Interviewer: An open strand edge needs backbone hydrogen bonds, while the helices nearby mix greasy side chains with positive charges. How can one small protein satisfy both? The target is a germin-like protein from Ambrosia artemisiifolia, and the binder is a 68-residue minibinder.

The target sequence is: MARIDYAPGGLNPPHTHPRATEIVFVLEGELDVGFMTIENKLFSKTIMKGEIFTFPRGLIHFQINNGNVSATIIAAFNNQFPGTQRVVTAMFASSPTIEDVVLTKTFQVGTKEEKKVKSRLAPKNMSSSPSSFSSTIRPMRYSSLIIHYFFIFLNTLYVINF

The starting binder is: QRYAEIERYILRTKSGREIPFIQRRIPPAPPIDDDDDDDSLDDYLDYLAAFDAADNSEDPPTIVDLDL

The two are predicted to dock like this:
Amino acid sequence: MARIDYAPGGLNPPHTHPRATEIVFVLEGELDVGFMTIENKLFSKTIMKGEIFTFPRGLIHFQINNGNVSATIIAAFNNQFPGTQRVVTAMFASSPTIEDVVLTKTFQVGTKEEKKVKSRLAPKNMSSSPSSFSSTIRPMRYSSLIIHYFFIFLNTLYVINF
Amino acid sequence: QRYAEIERYILRTKSGREIPFIQRRIPPAPPIDDDDDDDSLDDYLDYLAAFDAADNSEDPPTIVDLDL
Repeated sequence: MARIDYAPGGLNPPHTHPRATEIVFVLEGELDVGFMTIENKLFSKTIMKGEIFTFPRGLIHFQINNGNVSATIIAAFNNQFPGTQRVVTAMFASSPTIEDVVLTKTFQVGTKEEKKVKSRLAPKNMSSSPSSFSSTIRPMRYSSLIIHYFFIFLNTLYVINF
Repeated sequence: QRYAEIERYILRTKSGREIPFIQRRIPPAPPIDDDDDDDSLDDYLDYLAAFDAADNSEDPPTIVDLDL
């Protein structure tokens, strides 16, 4: 389960969750969302505060805030291990990378442009250094509101058979 | 500069159930209005790369005990 805050112009680029269906509930603002079927049919909608949208398991989907105010959503999955595969990352930043000739023929772009995308998306500083002394471990700083929204979202999912 | 930030939590109920919870902030995507501007493509590719960096972070989750 996740709380996700989208700044105006924030984009969660096309991706899939291979092992889970995702449902989202809008807490604040509005969000443009969509998924694509295996027939390449796009189902898209602008969802607003209090609305729900479902992303079927394994389908390519995306979210973008095209509004002028922040949007906040709660996302829930019907699997604890949904997986996430981002389309652009899979194509250009796999390990090892897909051979240049496959990408240049697929996208009809030159090798220079294709290699530029690979180099920009490659992980920077692949050092095994100092995650162990990282100060990223912090006390919970959420208000009781986040916990209440989480509880409400669980009850909503239970009722709608998510 | 803004990055896609992830905070990872485990919410623990009184019954001892552990529920993974993530908080994430999605910053504005770079504009793509300049037809000849290679810098706007670079900025967009950096934006996409930040999702991977955040997704692949191995920081341990913060445990939160709930009164539920």

Designer: The binder pairs its second strand with target residues 1 to 7 and lays its helix against target R86, K116, R120 and their neighbours. All structures and effects here come from a predictive model rather than measurement, so real binding may differ.

Interviewer: After Q23Y/P28R, does the binder hold the target more or less avidly?

Designer: More avidly, the model suggests, so both replacements stay. On the second strand, Y23 keeps the glutamine's contact with target R3 and adds a hydrogen bond to target D5. In the following loop, R28 trades proline's contact with target A7 for P8 and G9, hydrogen bonding to the P8 backbone. Either new bond could account for the gain.

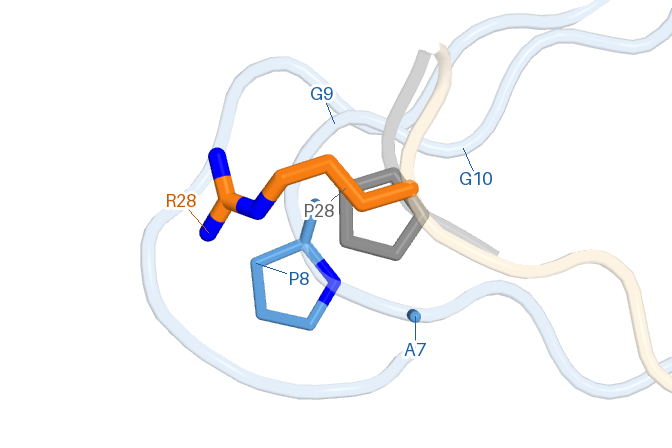
P28R near target A7, P8, G9 and G10, with the old side chain gray, the new one orange and target residues blue. Here and below, any dashes link polar atoms that lie close in one sampled model; a bond that most other predictions lack is treated as absent in the text.

Interviewer: Suppose we add E7D/L11V/L68I. What happens to binding?

Designer: Predicted binding increases, and all three carry forward. On the first strand, previously without steady contacts at these positions, D7 grazes target S143 and V11 meets target F151. The terminal I68 leaves target H148 for I152 and N155. Broader nonpolar contact with that target helix may be the benefit, though no single replacement can be credited.

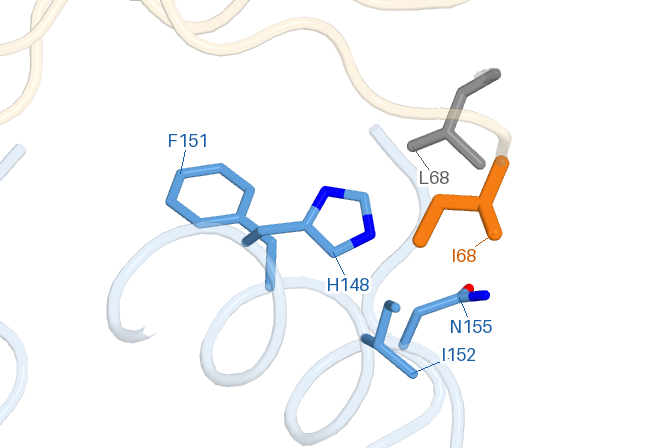
L68I with target H148, F151, I152 and N155.

Interviewer: Would Y23Q/R28Q help or hurt?

Designer: Hurt badly, by prediction. Both glutamines still touch the target, but the hydrogen bonds to target D5 and the P8 backbone disappear, as does position 23's contact with target I147. Being polar is apparently insufficient; reach and shape probably matter too.

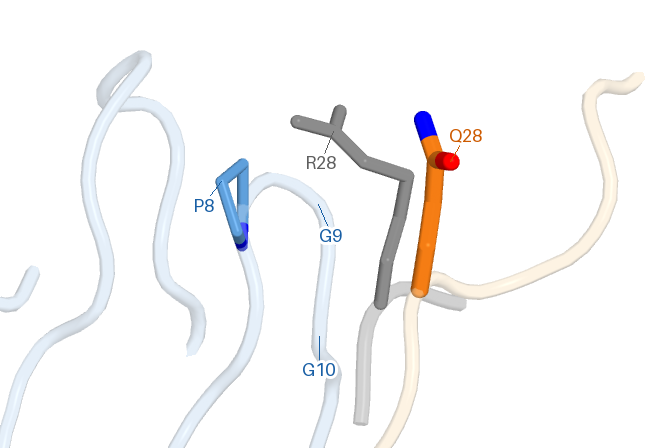
R28Q beside target P8, G9 and G10.

Interviewer: Does A29Y favour or disfavour binding?

Designer: The model says it disfavours binding. This loop residue keeps its backbone hydrogen bond to target G9, but the ring adds no contact. Binder R28 loses its packing on G9, and binder Y44 loses target L11, so the bulk may disturb its neighbours.

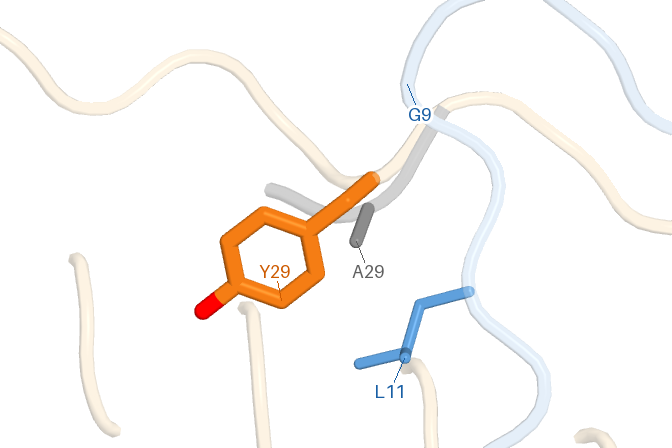
A29Y near target G9 and L11.

Interviewer: How does D46A compare with the best design so far?

Designer: It probably underperforms. D46, on the binder's helix, forms a salt bridge with target R120, whereas alanine makes no steady contact. Binder D42 switches its own bridge from target K116 to R120, which apparently does not compensate.

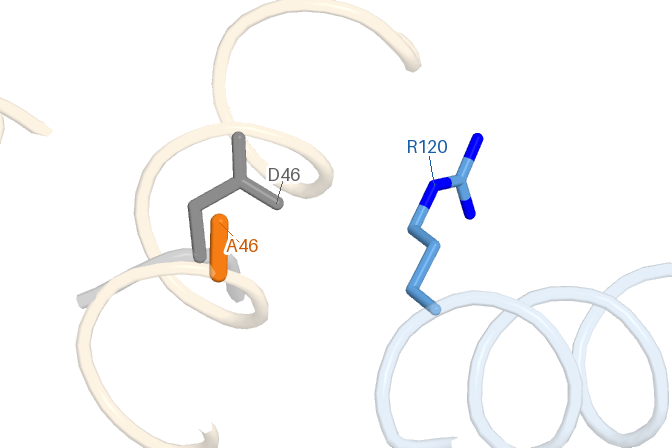
D46A opposite target R120.

Interviewer: What would D42F do to complex formation?

Designer: Complex formation is predicted to be favoured, making this the best design so far. The helix gives up a salt bridge to target K116, but phenylalanine still lies against target R120, and binder D38 now contacts K116. An aromatic face can suit arginine's flat guanidinium group and nonpolar stem, which may outweigh the lost charge.

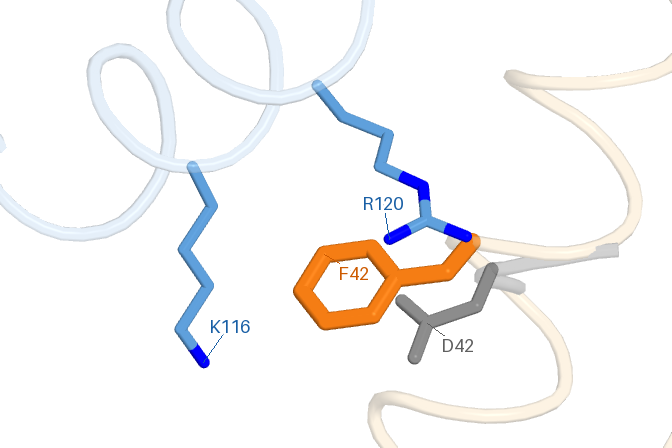
D42F with target K116 and R120.

Interviewer: With Y3E, is binding tighter or weaker?

Designer: Much weaker, the model suggests. Y3, in the binder's opening loop, rests on target F133, while glutamate finds no steady partner. Binder D38 also loses its packing on target K116. A carboxylate is probably a poor substitute for contact between aromatic rings.

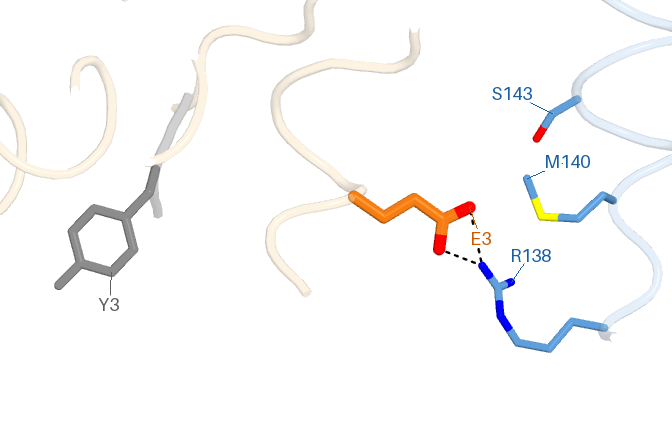
Y3E near target R138, M140 and S143, with the two designs superimposed.

Interviewer: If we introduce I6W/D55Y, what happens?

Designer: Predicted binding falls sharply, and the binder shifts position. First-strand residue 6 has no steady target contact before or after. On the helix, D55 loses its salt bridge to target R86, and tyrosine only brushes target F77, Q80 and F81. That lost bridge is a plausible cause, but the tryptophan could also contribute.

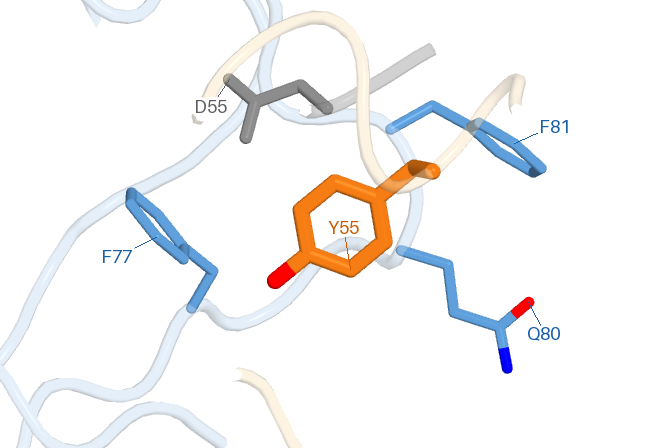
D55Y near target F77, Q80 and F81, with the two designs superimposed.

Interviewer: Is I26H a help or a hindrance?

Designer: A severe hindrance in the prediction, which no longer places the binder reliably. I26 on the second strand nestles among target I4, Y6, G10 and N12, while its backbone bonds to target D5 and A7. A polar ring probably fits poorly where a branched hydrocarbon supports the strand pairing.

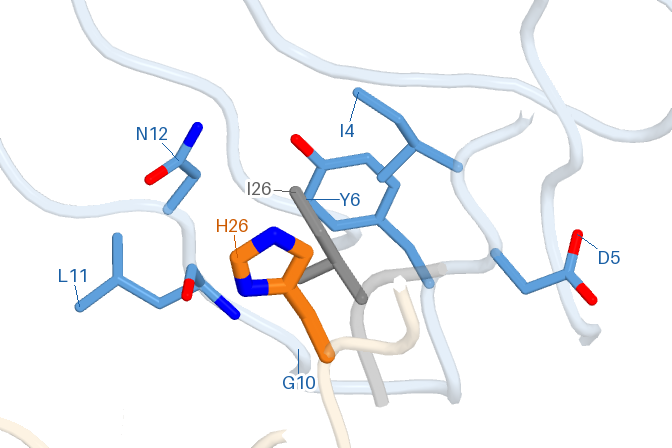
I26H among target I4, D5, Y6, G10, L11 and N12.

Interviewer: Which way does R25W/F42Y move binding?

Designer: It is expected to disfavour binding. Second-strand W25 avoids arginine's closeness to the like-charged target R138 and exchanges target Y142 for D5, A7 and R141. Y42 still meets target R120. However, binder T13, Y23 and V64 lose contacts with target F162, I147 and H148, respectively, which may outweigh the local gains.

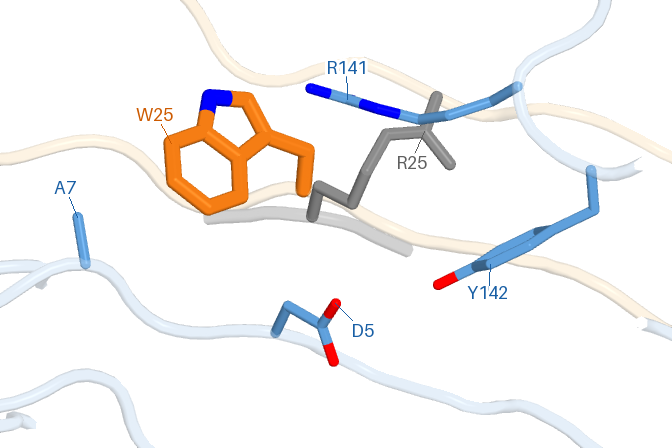
R25W with target D5, A7, R141 and Y142.

Interviewer: How does A49E/T62V measure up?

Designer: It probably falls far short of the best design so far. Helix residue A49 skims target L121 and F133, and glutamate makes no steady contact. On the third strand, valine touches target M140 but lacks the hydroxyl for threonine's hydrogen bond to target R141. Both that loss and a charge beside a greasy patch could be costly.

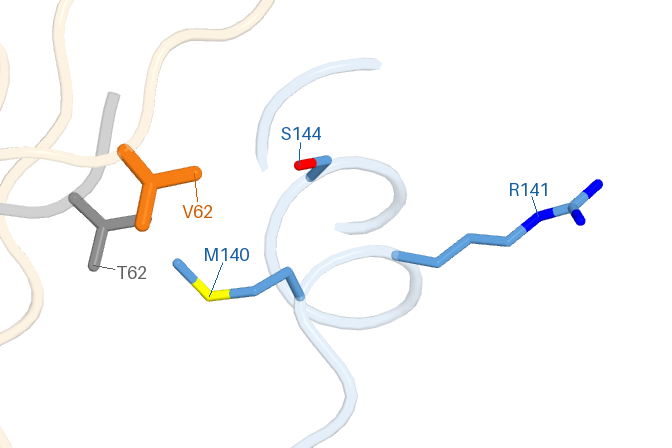
T62V near target M140, R141 and S144.

Interviewer: What is the forecast for the complex with F51L?

Designer: Its formation is predicted to be disfavoured. From the helix, F51 covers target N12, P13 and R86, but leucine misses N12. Binder I26 and L48 also lose contacts, suggesting that the ring supports packing where the binder's helix and strand converge.

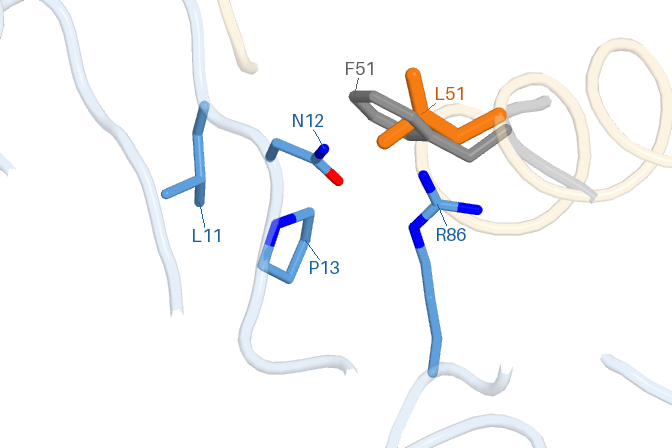
F51L against target L11, N12, P13 and R86.

Interviewer: Does Y9L/R24E bind more or less avidly?

Designer: Less avidly, according to the model. Second-strand E24 keeps its backbone bonds to target R3 and D5 and removes a like-charge pairing with target R86. But first-strand L9 loses tyrosine's hydrogen bond to the target Y142 backbone and its contact with I147, touching M140 and Y142 instead. Those losses may mask any benefit from the charge reversal.

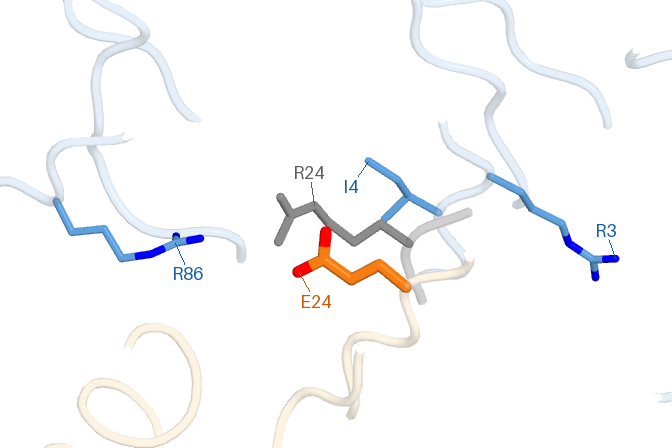
R24E near target R3, I4 and R86.

Interviewer: Say we make R28K/F51T. How does binding respond?

Designer: Predicted binding drops steeply. Lysine retains target G9 but not the hydrogen bond to the P8 backbone, and threonine retains target R86 but neither N12 nor P13. This fits the earlier hints that arginine and phenylalanine suit these positions, without revealing which loss costs more.

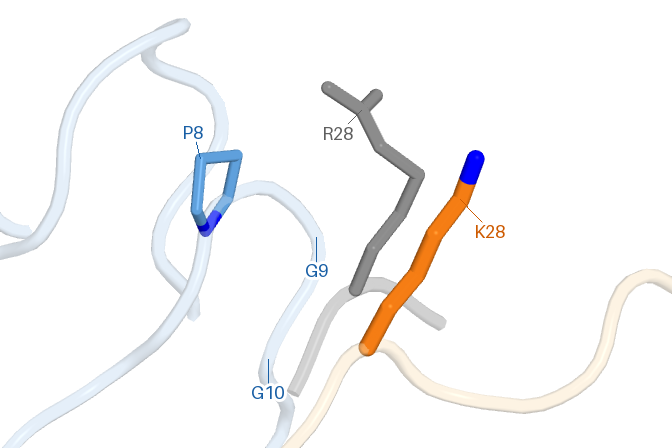
R28K beside target P8, G9 and G10.

Interviewer: Would Y9F/Y23W/A29N help or hurt the interaction?

Designer: Hurt greatly, in the model, with no dependable arrangement of the complex. The replacements remove the tyrosine hydroxyls available to the target Y142 backbone and D5, and enlarge the loop residue beside target G9. With the placement uncertain, there are no new contacts to interpret.

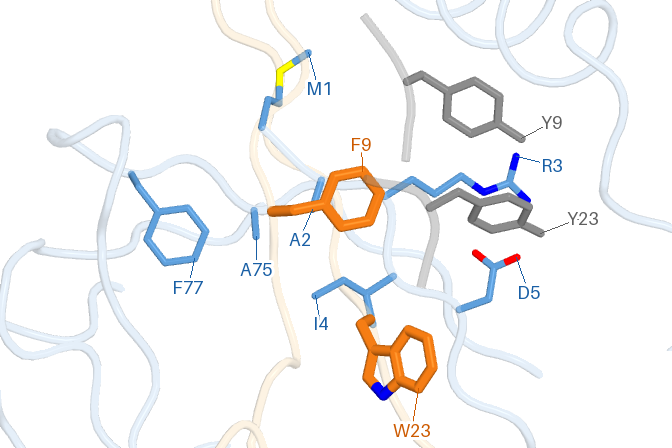
Y23W and Y9F overlaid on the earlier design's pose, with target residues including R3, D5 and F77.

Interviewer: Is D38K/L66M favourable or unfavourable?

Designer: Strongly unfavourable, by prediction. D38 on the helix forms a salt bridge with target K116, whereas lysine brings a like charge and makes no steady contact. In the tail, M66 keeps target H148 and F151 and adds I147, though binder V64 and I68 each lose contact nearby. The charge reversal is my suspect, but it is not isolated.

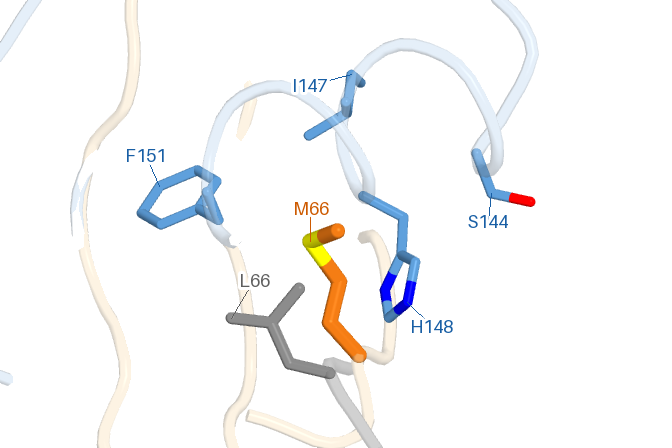
L66M with target S144, I147, H148 and F151.

Interviewer: Where does Y3L/P20W/A29S stand against the best design so far?

Designer: Probably far below it. Second-strand W20 turns a glancing contact with target M1 into a backbone hydrogen bond, and S29 adds a bond to the target G9 backbone. Yet L3 loses target F133, as glutamate did, and binder V64 loses target S144 and H148. Position 3 may need a ring, not just a nonpolar side chain.

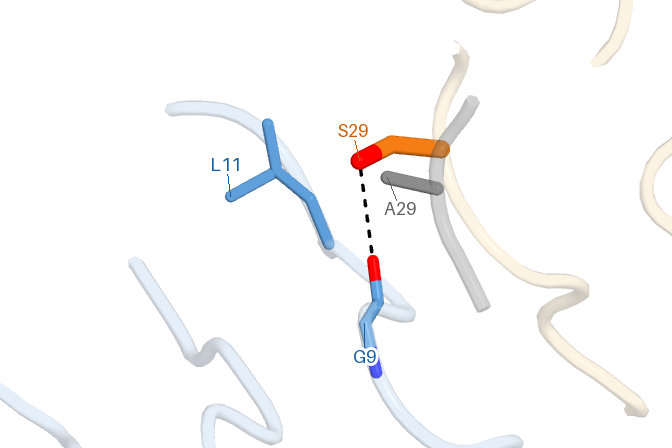
A29S near target G9 and L11.

Interviewer: How would D7R/Y23E/F42D affect the complex?

Designer: Its formation is predicted to be strongly disfavoured, and the binder moves. D7, which in the best design so far forms a salt bridge with target R138, becomes an arginine that merely grazes target F133 and S134. E23 only skims target R3, losing D5, Y142 and I147. D42 bridges target K116 and R120, apparently too little to offset the other losses.

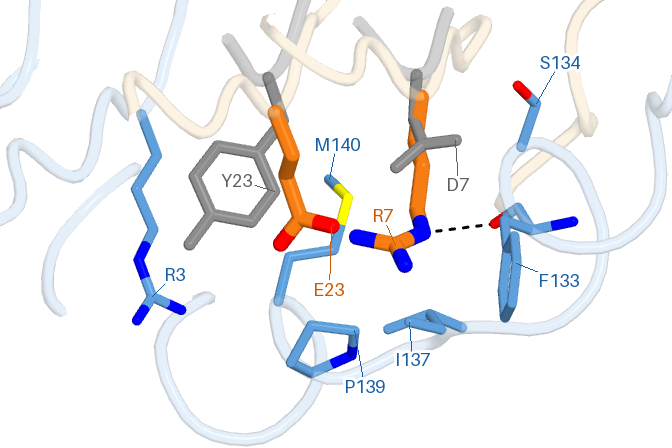
Y23E and D7R near target R3, F133, S134 and M140, with the two designs superimposed.

Interviewer: And after A50G, is binding stronger or weaker?

Designer: Weaker, the model suggests. The alanine's methyl group touches target F133, while glycine has no steady contact. Glycine also tends to destabilise helices, so both packing and rigidity may suffer.

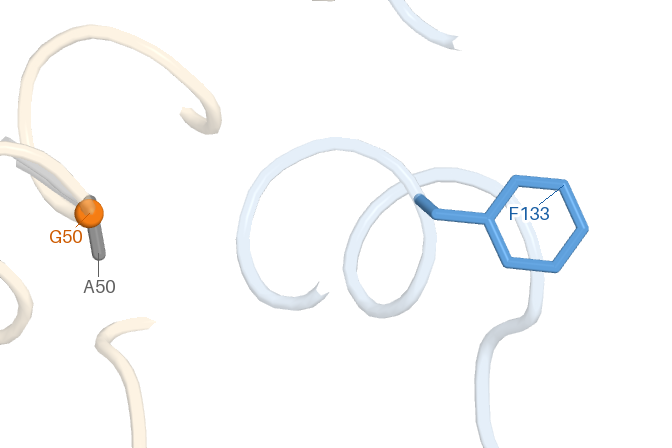
A50G beside target F133.

Interviewer: Which design comes out best overall?

Designer: The one carrying E7D/L11V/Q23Y/P28R/D42F/L68I. It is predicted to bind far better than the starting design, with a confidently modelled interface.

Its sequence is: QRYAEIDRYIVRTKSGREIPFIYRRIPRAPPIDDDDDDDSLFDYLDYLAAFDAADNSEDPPTIVDLDI

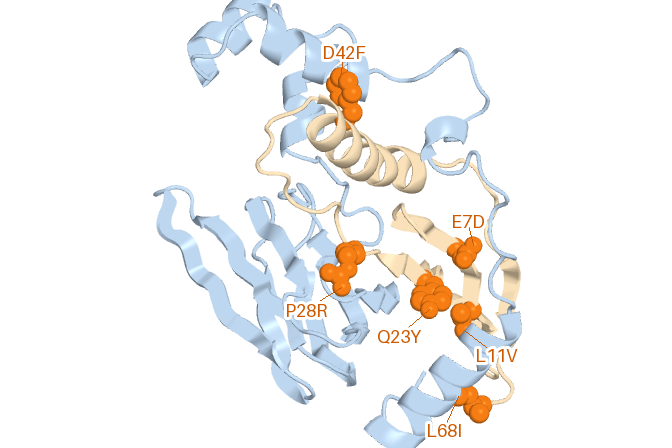
The whole final complex, with the target pale blue, the binder pale orange and side chains that differ from the start as orange spheres.

Interviewer: So what does this target want from a binder?

Designer: The predictions favour a strand that pairs with the target's opening residues through binder positions 22, 24 and 26, with a branched hydrocarbon at 26. They also favour hydrogen-bonding side chains at Y9, Y23, R28 and T62, although that evidence comes from combined replacements.

Aromatic rings suit binder position 3 against target F133, 42 against R120, and 51 against N12 and P13. Nonpolar residues at binder 11, 66 and 68 cover the target helix around F151, and alanine suits 29 and 50. Acids at binder 7, 38, 46 and 55 meet target R138, K116, R120 and R86, respectively, with the clearest support for 46.

The predictions argue against histidine at binder 26, a bulky ring at 29, glycine at 50, and losing the rings at 3 or 51. They also caution against matching charges by reflex, since beside target R120 they prefer an acid at 46 but phenylalanine at 42.